# Shaping a minibinder against a SAM-dependent methyltransferase

The starting design was a helical minibinder of 90 residues, modelled with its first two helices lying against a helix near the N-terminus of the target, a SAM-dependent methyltransferase (possibly one domain of it).

Target sequence: MTEVSTRSVRDAAVATRLRRTTALDVPEEFETWSVSDLADWLHDTEDDPQVSDEDFYQARKAVQMLGVEDV

Starting binder sequence: PSLKFLKELSDMVIEMLEAPAPSLEAKEDKATNLLAVFEVMQKILTGKEFKKALKKSRGMISNFLTDVKNKTKNEKLRKDITDFLKILAN

Here is the predicted structure of the unmutated complex.
Amino acid sequence: MTEVSTRSVRDAAVATRLRRTTALDVPEEFETWSVSDLADWLHDTEDDPQVSDEDFYQARKAVQMLGVEDV
Amino acid sequence: PSLKFLKELSDMVIEMLEAPAPSLEAKEDKATNLLAVFEVMQKILTGKEFKKALKKSRGMISNFLTDVKNKTKNEKLRKDITDFLKILAN
């Protein structure tokens, strides 16, 4: 059973922001991903030719909600 | 959720509100982040708990979001803010 925390709220908020601001497919389990998983996903998204520059920009902004300068 | 957790959420929201946002784009970004956090909070808290967590910051939230609503050219963001302000007012 996963404990609810402010970190888990921030993780869920990243997924929520992506759904509000981009056309990207955001799987339901996205909210449980680690910072490392998010960084990997962001790098893959940057390299994906079907993802617009605007959607990538918004994805990077969403991941920055986790708040660390060196993600 | 415990009273400690509600206080932690309250502090998090206040910290987010206090973060500097010097440009309209930064303000829109901040509003978008706040709305996402509020949506998650509404999913995990009862209405009573949600209101309690935001009690201290309610005025700051309303003032900030209204300012962004009035300035933004992003119609989706304006609608999302409008919808949330109705929730906050209830």
């Amino acid at each position: 059973m996963t404990e609810v925390s402010t970190r888990s709220v921030r993780d869920a908020a990243v997924a929520t922001r992506l759904r509000r601001t981009t056309a990207l497919d955001v799987p339901e389990e996205f909210e449980t991903w680690s910072v490392s998983d998010l960084a990997d996903w962001l790098h893959d998204t940057e390299d994906d030719p079907q993802v617009s520059d605007e959607d990538f920009y918004q994805a990077r902004k969403a991941v920055q909600m986790l708040g660390v300068e060196d993600v | 959720p415990s009273l400690k957790f509600l206080k932690e959420l309250s502090d998090m929201v206040i910290e987010m509100l206090e973060a500097p946002a010097p440009s309209l784009e930064a303000k829109e970004d901040k509003a978008t982040n706040l709305l996402a956090v509020f949506e998650v909070m509404q999913k995990i808290l009862t209405g009573k708990e949600f209101k309690k967590a935001l009690k201290k910051s309610r005025g700051m939230i309303s003032n900030f979001l209204t300012d962004v609503k009035n300035k933004t050219k992003n119609e989706k963001l304006r609608k999302d803010i409008t919808d949330f302000l109705k929730i906050l007012a209830n």

The binder's Phe5, Leu9, Met12 and Val40 covered the target from Val4 to Ala13, and its Ala36 sat against target Ala13, Thr16 and Arg17. Further along, binder Asp29, Thr32 and Asn33 surrounded target Arg17, while binder Glu39 and Asp80 formed salt bridges with target Arg20. All structures and changes in binding were computed, not measured.

## 1. Positions 15 and 36

The mutant with aspartate in place of both Glu15 and Ala36 was predicted to bind far more weakly than the starting design. Binder Asp36 formed salt bridges with target Arg17 and Arg20, but binder Asp29 and Thr32 lost their hold on that Arg17. The new charge may have competed with existing partners, though its effect was not isolated.

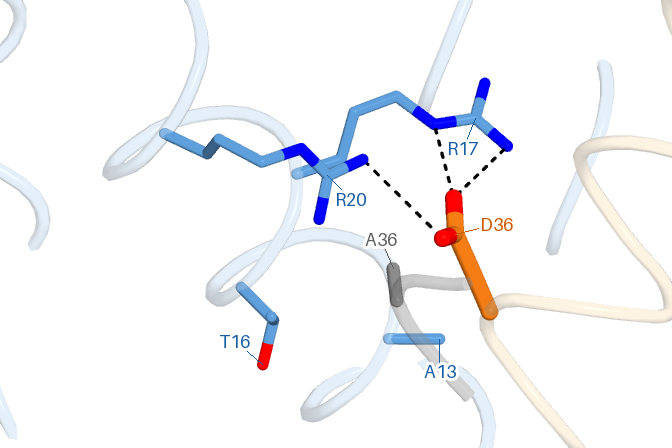
Aspartate in place of Ala36 near target Ala13, Thr16, Arg17 and Arg20, with the old side chain gray, the new one orange and target residues blue. Here and below, any dashes link polar atoms that lie close in one sampled model; the discussion ignores those that don't recur across predictions.

## 2. Positions 9, 36 and 37

Valine in place of Leu9, asparagine in place of Ala36 and threonine in place of Val37 were together predicted to weaken binding greatly. No reliable pose emerged. All three original side chains lay near target Val9 or Ala13, a nonpolar patch that shorter or more polar replacements may have covered poorly.

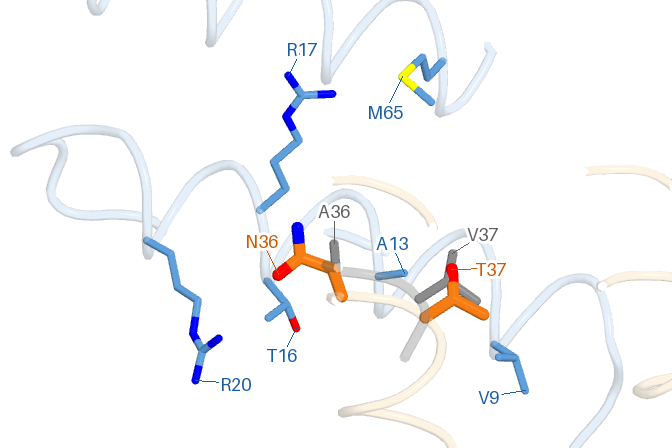
Asparagine in place of Ala36 and threonine in place of Val37, near target Val9, Ala13, Thr16 and Arg17.

## 3. Positions 9, 29 and 35

Introducing isoleucine in place of Leu9, glycine in place of Asp29 and glutamine in place of Leu35 sharply lowered predicted binding. The binder's placement became uncertain. Glycine cannot reproduce the aspartate's salt bridges to target Arg17 and Lys61 and tends to loosen helices, so it was one plausible cause.

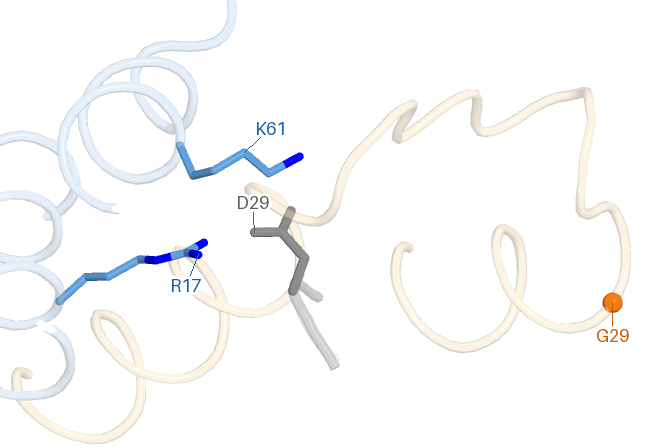
Glycine in place of Asp29, overlaid on the earlier pose beside target Arg17 and Lys61.

## 4. Positions 16, 33 and 35

With tyrosine in place of Met16, arginine in place of Asn33 and tryptophan in place of Leu35, modelled binding was far worse. The complex could not be modelled with confidence. Binder Asn33 had hydrogen-bonded to target Arg17, so an arginine there may have brought like charges together.

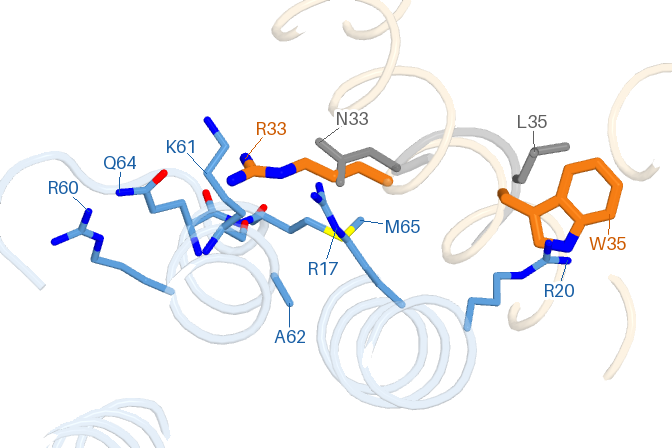
Arginine in place of Asn33 and tryptophan in place of Leu35, overlaid on the earlier pose near target Arg17, Arg20, Lys61 and Met65.

## 5. Position 33

Isoleucine in place of Asn33 was unfavorable for predicted binding. It rested against target Ala13, Val14 and Arg17 but gave up the asparagine's hydrogen bond to that arginine. The added nonpolar contact apparently did not repay the loss of a polar partner.

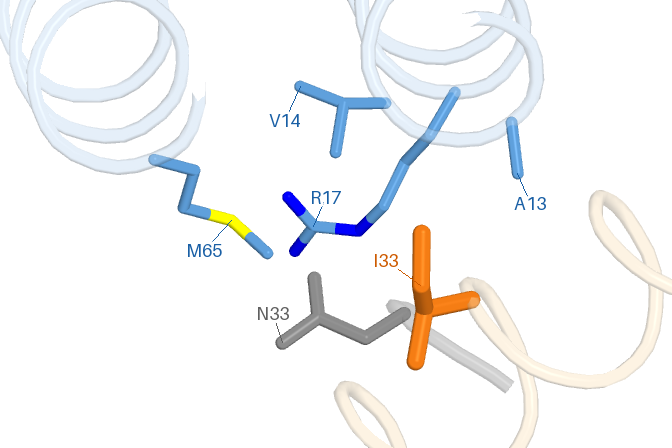
Isoleucine in place of Asn33, with target Ala13, Val14, Arg17 and Met65.

## 6. Positions 8 and 37

The mutant with tyrosine in place of Glu8 and glutamate in place of Val37 was computed to be a much weaker binder than the starting design. It had no dependable pose. Binder Glu8 had only grazed target Thr6, while binder Val37 lay beside target Val9, Ala13 and Met65, nonpolar surroundings that probably suited a charge badly.

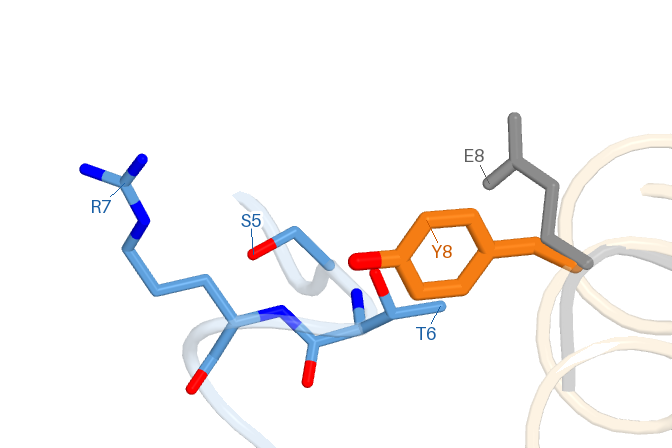
Tyrosine in place of Glu8, overlaid on the earlier pose near target Ser5, Thr6 and Arg7.

## 7. Positions 36 and 39

Valine in place of Ala36 and aspartate in place of Glu39 were predicted to weaken binding. The valine kept the alanine's neighbors. The shorter acid still paired with target Arg20 but no longer reached target Thr16, and binder Asp80 lost its salt bridge. Either extra bulk or shorter reach could have been responsible.

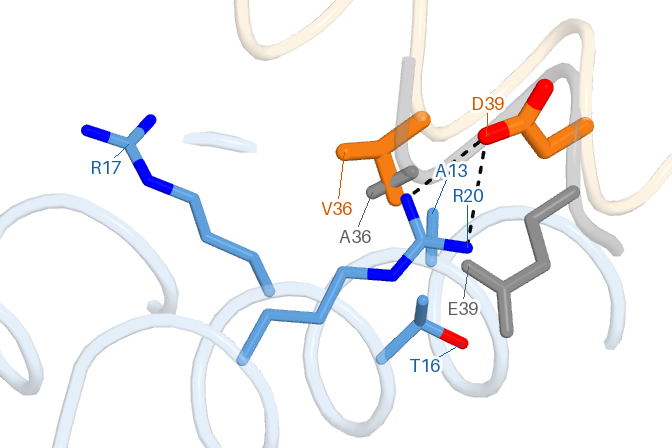
Valine in place of Ala36 and aspartate in place of Glu39, with target Ala13, Thr16, Arg17 and Arg20.

## 8. Positions 15 and 29

Introducing glutamine in place of Glu15 and isoleucine in place of Asp29 greatly lowered computed binding. No trustworthy arrangement was found. Binder Glu15 had only brushed target Arg10, so the loss of the aspartate's salt bridges to target Arg17 and Lys61 seemed the likelier cause.

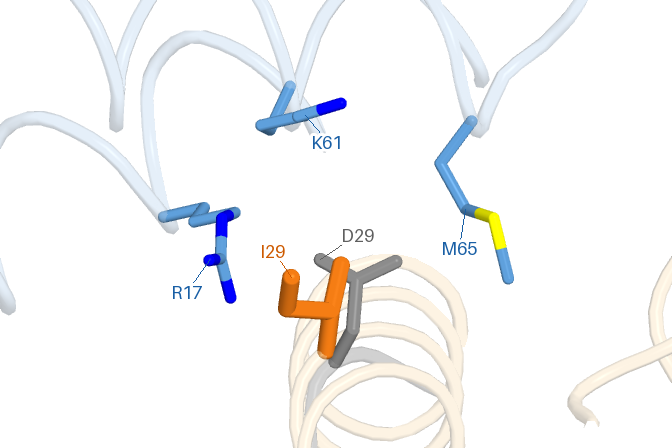
Isoleucine in place of Asp29, with target Arg17, Lys61 and Met65.

## 9. Positions 36, 39 and 76

With asparagine in place of Ala36, arginine in place of Glu39 and glutamate in place of Lys76, predicted binding was much worse. The pose was unresolved. A positive charge replaced an acidic partner of target Arg20, which may have caused repulsion, and the asparagine may have crowded the target helix.

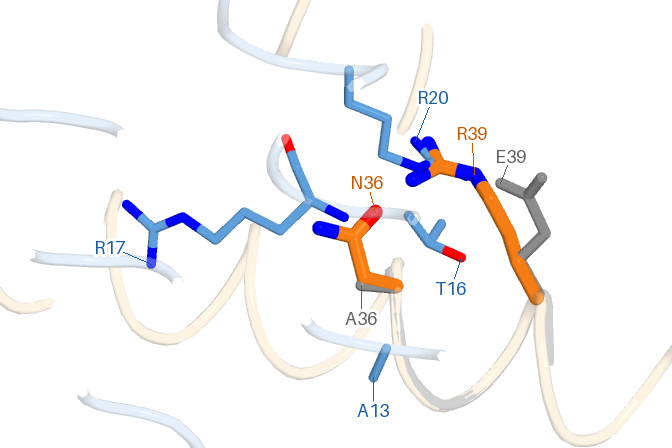
Asparagine in place of Ala36 and arginine in place of Glu39, overlaid on the earlier pose with target Ala13, Thr16, Arg17 and Arg20.

## 10. Positions 3, 27 and 32

Glutamate in place of Leu3, glutamine in place of Lys27 and phenylalanine in place of Thr32 were about neutral for predicted binding. The first two positions made no lasting target contact. The ring lay against target Arg17 and Thr21, while binder Asp29 lost its salt bridge to target Lys61. The starting design remained the best so far.

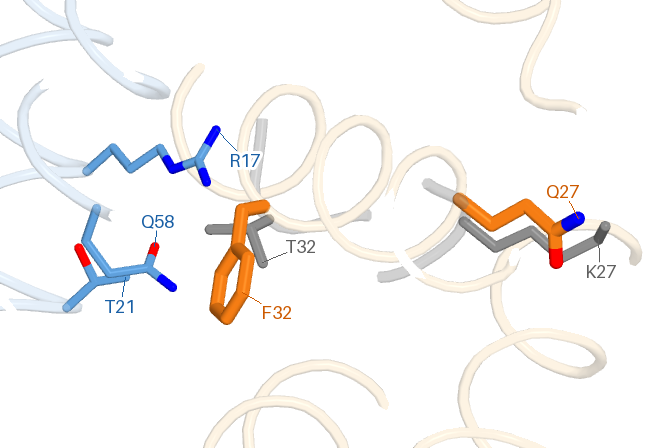
Phenylalanine in place of Thr32 and glutamine in place of Lys27, with target Arg17, Thr21 and Gln58.

## 11. Position 36

The mutant with glycine in place of Ala36 was predicted to be a far weaker binder. It could not be placed reliably. Only a methyl group had been removed, which suggests that its fit against target Ala13, Thr16 and Arg17, its support of the binder helix, or both mattered greatly.

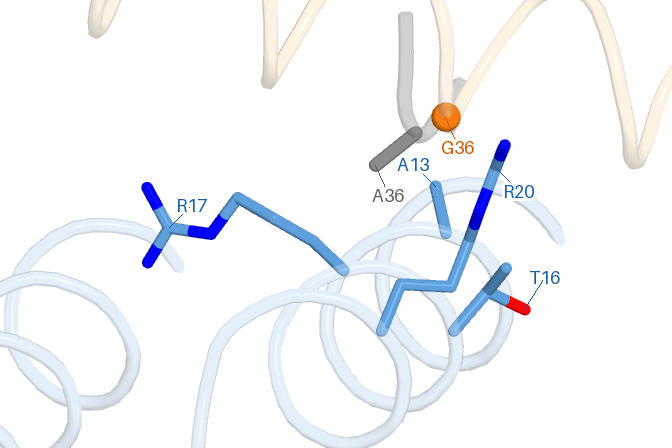
Glycine in place of Ala36, with target Ala13, Thr16, Arg17 and Arg20.

## 12. Positions 5, 32 and 53

Glutamate in place of Phe5, aspartate in place of Thr32 and valine in place of Ala53 were predicted to strengthen binding. Binder position 5 lost most of its contact, but binder Pro1, Leu9 and Met12 gained packing against target Val4, Thr6 and Val9, respectively. Binder Asp32 touched target Arg17 and Thr21, and the new valine made no steady contact.

Removing the ring may have let the first helix settle, and the added acid may have complemented the arginine, but neither was tested alone. All three substitutions were carried forward.

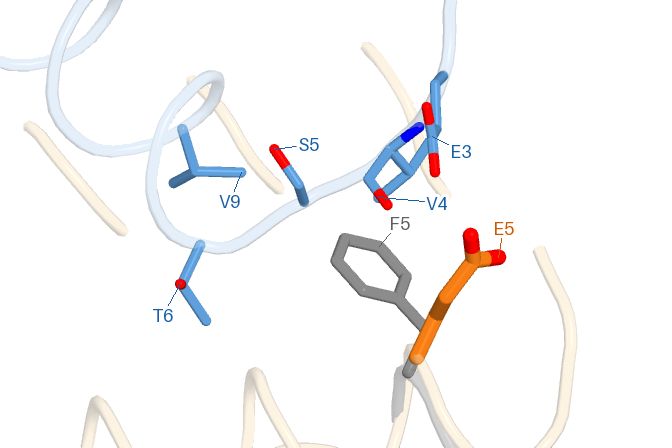
Glutamate in place of Phe5, with target Glu3, Val4, Ser5, Thr6 and Val9.

## 13. Position 29

Introducing asparagine in place of Asp29 raised predicted binding above the best design so far. The salt bridge to target Arg17 became a hydrogen bond, while the backbone hydrogen bond to that residue and the contact with target Lys61 persisted. With binder Asp32 now nearby, this position apparently needed polarity more than charge. The substitution was kept.

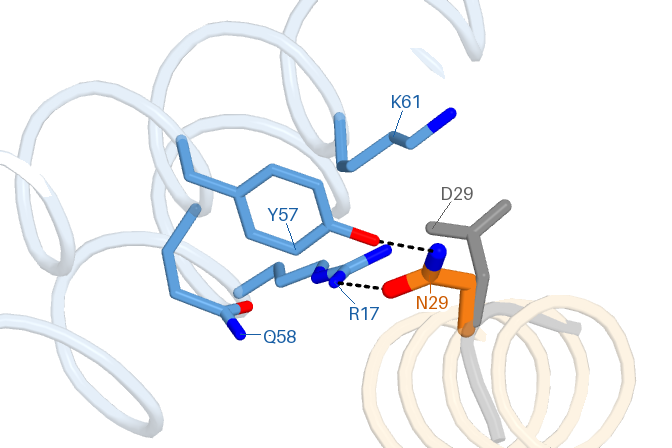
Asparagine in place of Asp29, with target Arg17, Tyr57, Gln58 and Lys61.

## 14. Position 35

With glutamate in place of Leu35, modelled binding was far worse. Like the leucine, the acid only skimmed target Arg20, forming no salt bridge. Binder Asn29 lost its backbone hydrogen bond to target Arg17, and binder Asp32 left target Thr21. The leucine may have helped position the second helix, since its own target contact did not explain the drop.

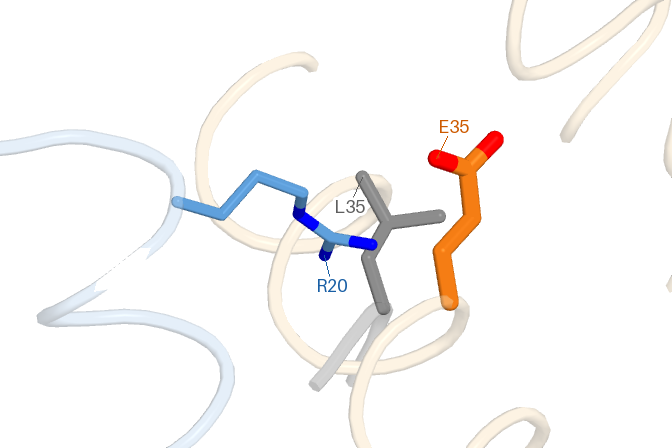
Glutamate in place of Leu35, beside target Arg20.

## 15. Positions 29, 39 and 80

Valine in place of Asn29, tryptophan in place of Glu39 and glutamate in place of Asp80 were strongly unfavorable for computed binding. The hydrogen bonds from binder position 29 to target Arg17 disappeared, as did the packing of binder Asp32. The tryptophan touched target Thr16 but could not form a salt bridge with target Arg20, although binder Glu80 did. Both arginines thus lost polar partners, a likely reason for the decline.

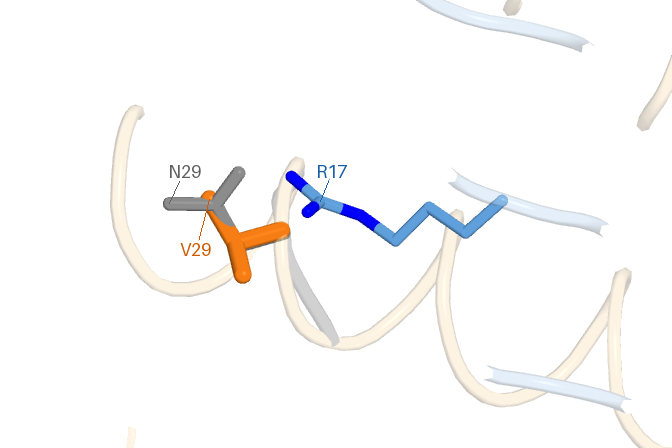
Valine in place of Asn29 beside target Arg17, with the old binder overlaid on the new pose.

## 16. Position 33

The mutant with leucine in place of Asn33 was predicted to bind far more weakly than the best design so far. Like isoleucine earlier, leucine traded the hydrogen bond to target Arg17 for packing against target Ala13, Val14 and Arg17. Binder Asn29 also lost its backbone hydrogen bond. This again suggested a need for a hydrogen-bond acceptor here.

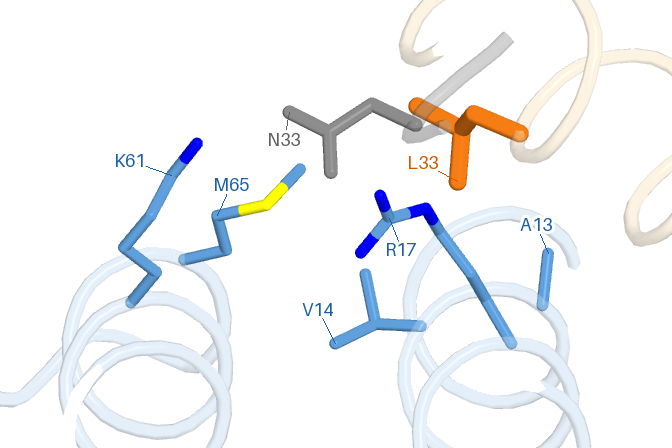
Leucine in place of Asn33, with target Ala13, Val14, Arg17, Lys61 and Met65.

## 17. Positions 1 and 33

Serine in place of Pro1 and aspartate in place of Asn33 were predicted to strengthen binding. The aspartate formed a salt bridge with target Arg17, and binder Val37 settled against target Ala13, while the serine kept little of the proline's contact with target Val4. Adding charge at the asparagine's size was the likelier benefit, though it was not isolated. Both substitutions were carried forward.

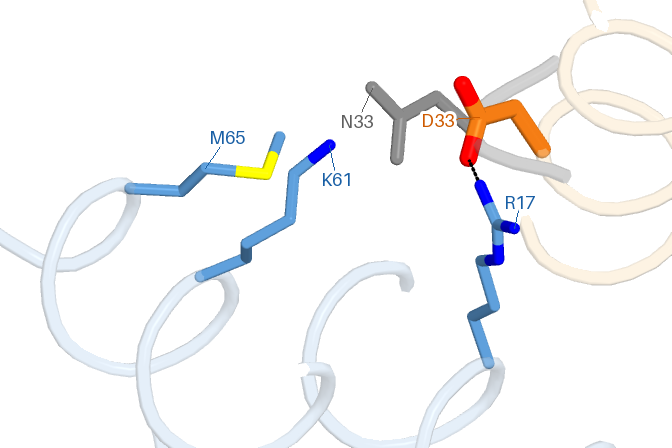
Aspartate in place of Asn33, with target Arg17, Lys61 and Met65.

## 18. Positions 1, 36 and 76

Introducing isoleucine in place of Ser1, valine in place of Ala36 and glutamine in place of Lys76 steeply lowered predicted binding. No convincing pose remained. Valine may have been too bulky against the target helix, but the mutant also replaced the lysine that had hydrogen-bonded to the backbone of target Arg20.

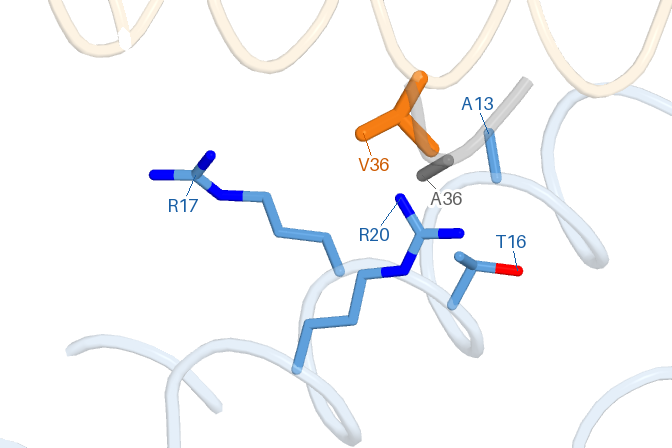
Valine in place of Ala36, with target Ala13, Thr16, Arg17 and Arg20.

## 19. Positions 8, 33 and 36

With glutamine in place of Glu8, glutamate in place of Asp33 and proline in place of Ala36, computed binding was far worse. Binder Glu33 kept the salt bridge to target Arg17, but that arginine lost its backbone hydrogen bond with binder Asn29 and its packing with binder Asp32. Proline may have distorted the helix, or the longer acid may have displaced the arginine.

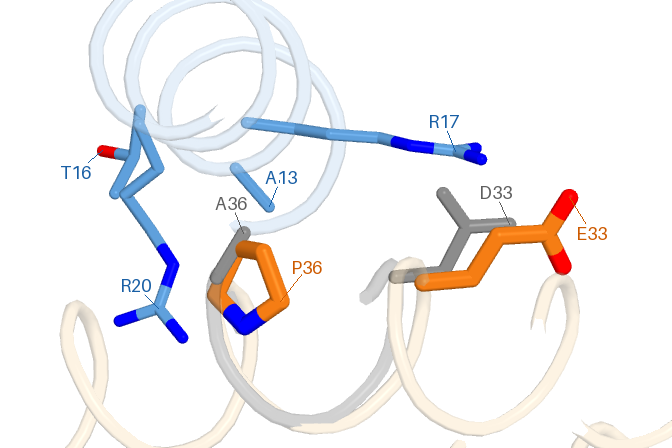
Proline in place of Ala36 and glutamate in place of Asp33, with target Ala13, Thr16, Arg17 and Arg20.

## The final design

Mutant 17 was the best overall and was predicted to bind far better than the start, with a confidently modelled interface. It carried the new residues Ser1, Glu5, Asn29, Asp32, Asp33 and Val53.

Final binder sequence: SSLKELKELSDMVIEMLEAPAPSLEAKENKADDLLAVFEVMQKILTGKEFKKVLKKSRGMISNFLTDVKNKTKNEKLRKDITDFLKILAN

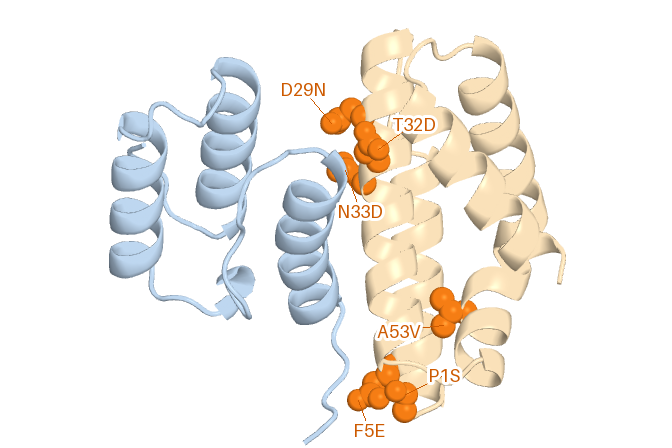
The whole final complex, with the target pale blue, the binder pale orange and side chains that differ from the start as orange spheres.

## What this target wants from a binder

The predictions favored short polar and acidic side chains around target Arg17: asparagine at binder position 29 and aspartate at 32 and 33, although position 32 also appeared to tolerate a ring. Target Arg20 was held by binder Glu39 and Asp80, with binder Lys76 reaching its backbone.

They also favored alanine at binder position 36, against target Ala13, Thr16 and Arg17. Every mutant that replaced it fared worse, though only glycine was tested alone. Binder Leu9, Met12, Val37, Val40 and Ile44 supplied nonpolar cover for the target from Val4 to Ala13, flanked by a salt bridge from binder Glu15 to target Arg10.

On the binder, the predictions disfavored hydrophobic residues at position 33 and glutamate at 35. Mutants with several substitutions also argued against losing polarity at 29, adding it at 37, or replacing the glutamate at 39. Acids appeared to help only where they fitted the network around the target's arginines without disturbing the packing beside it.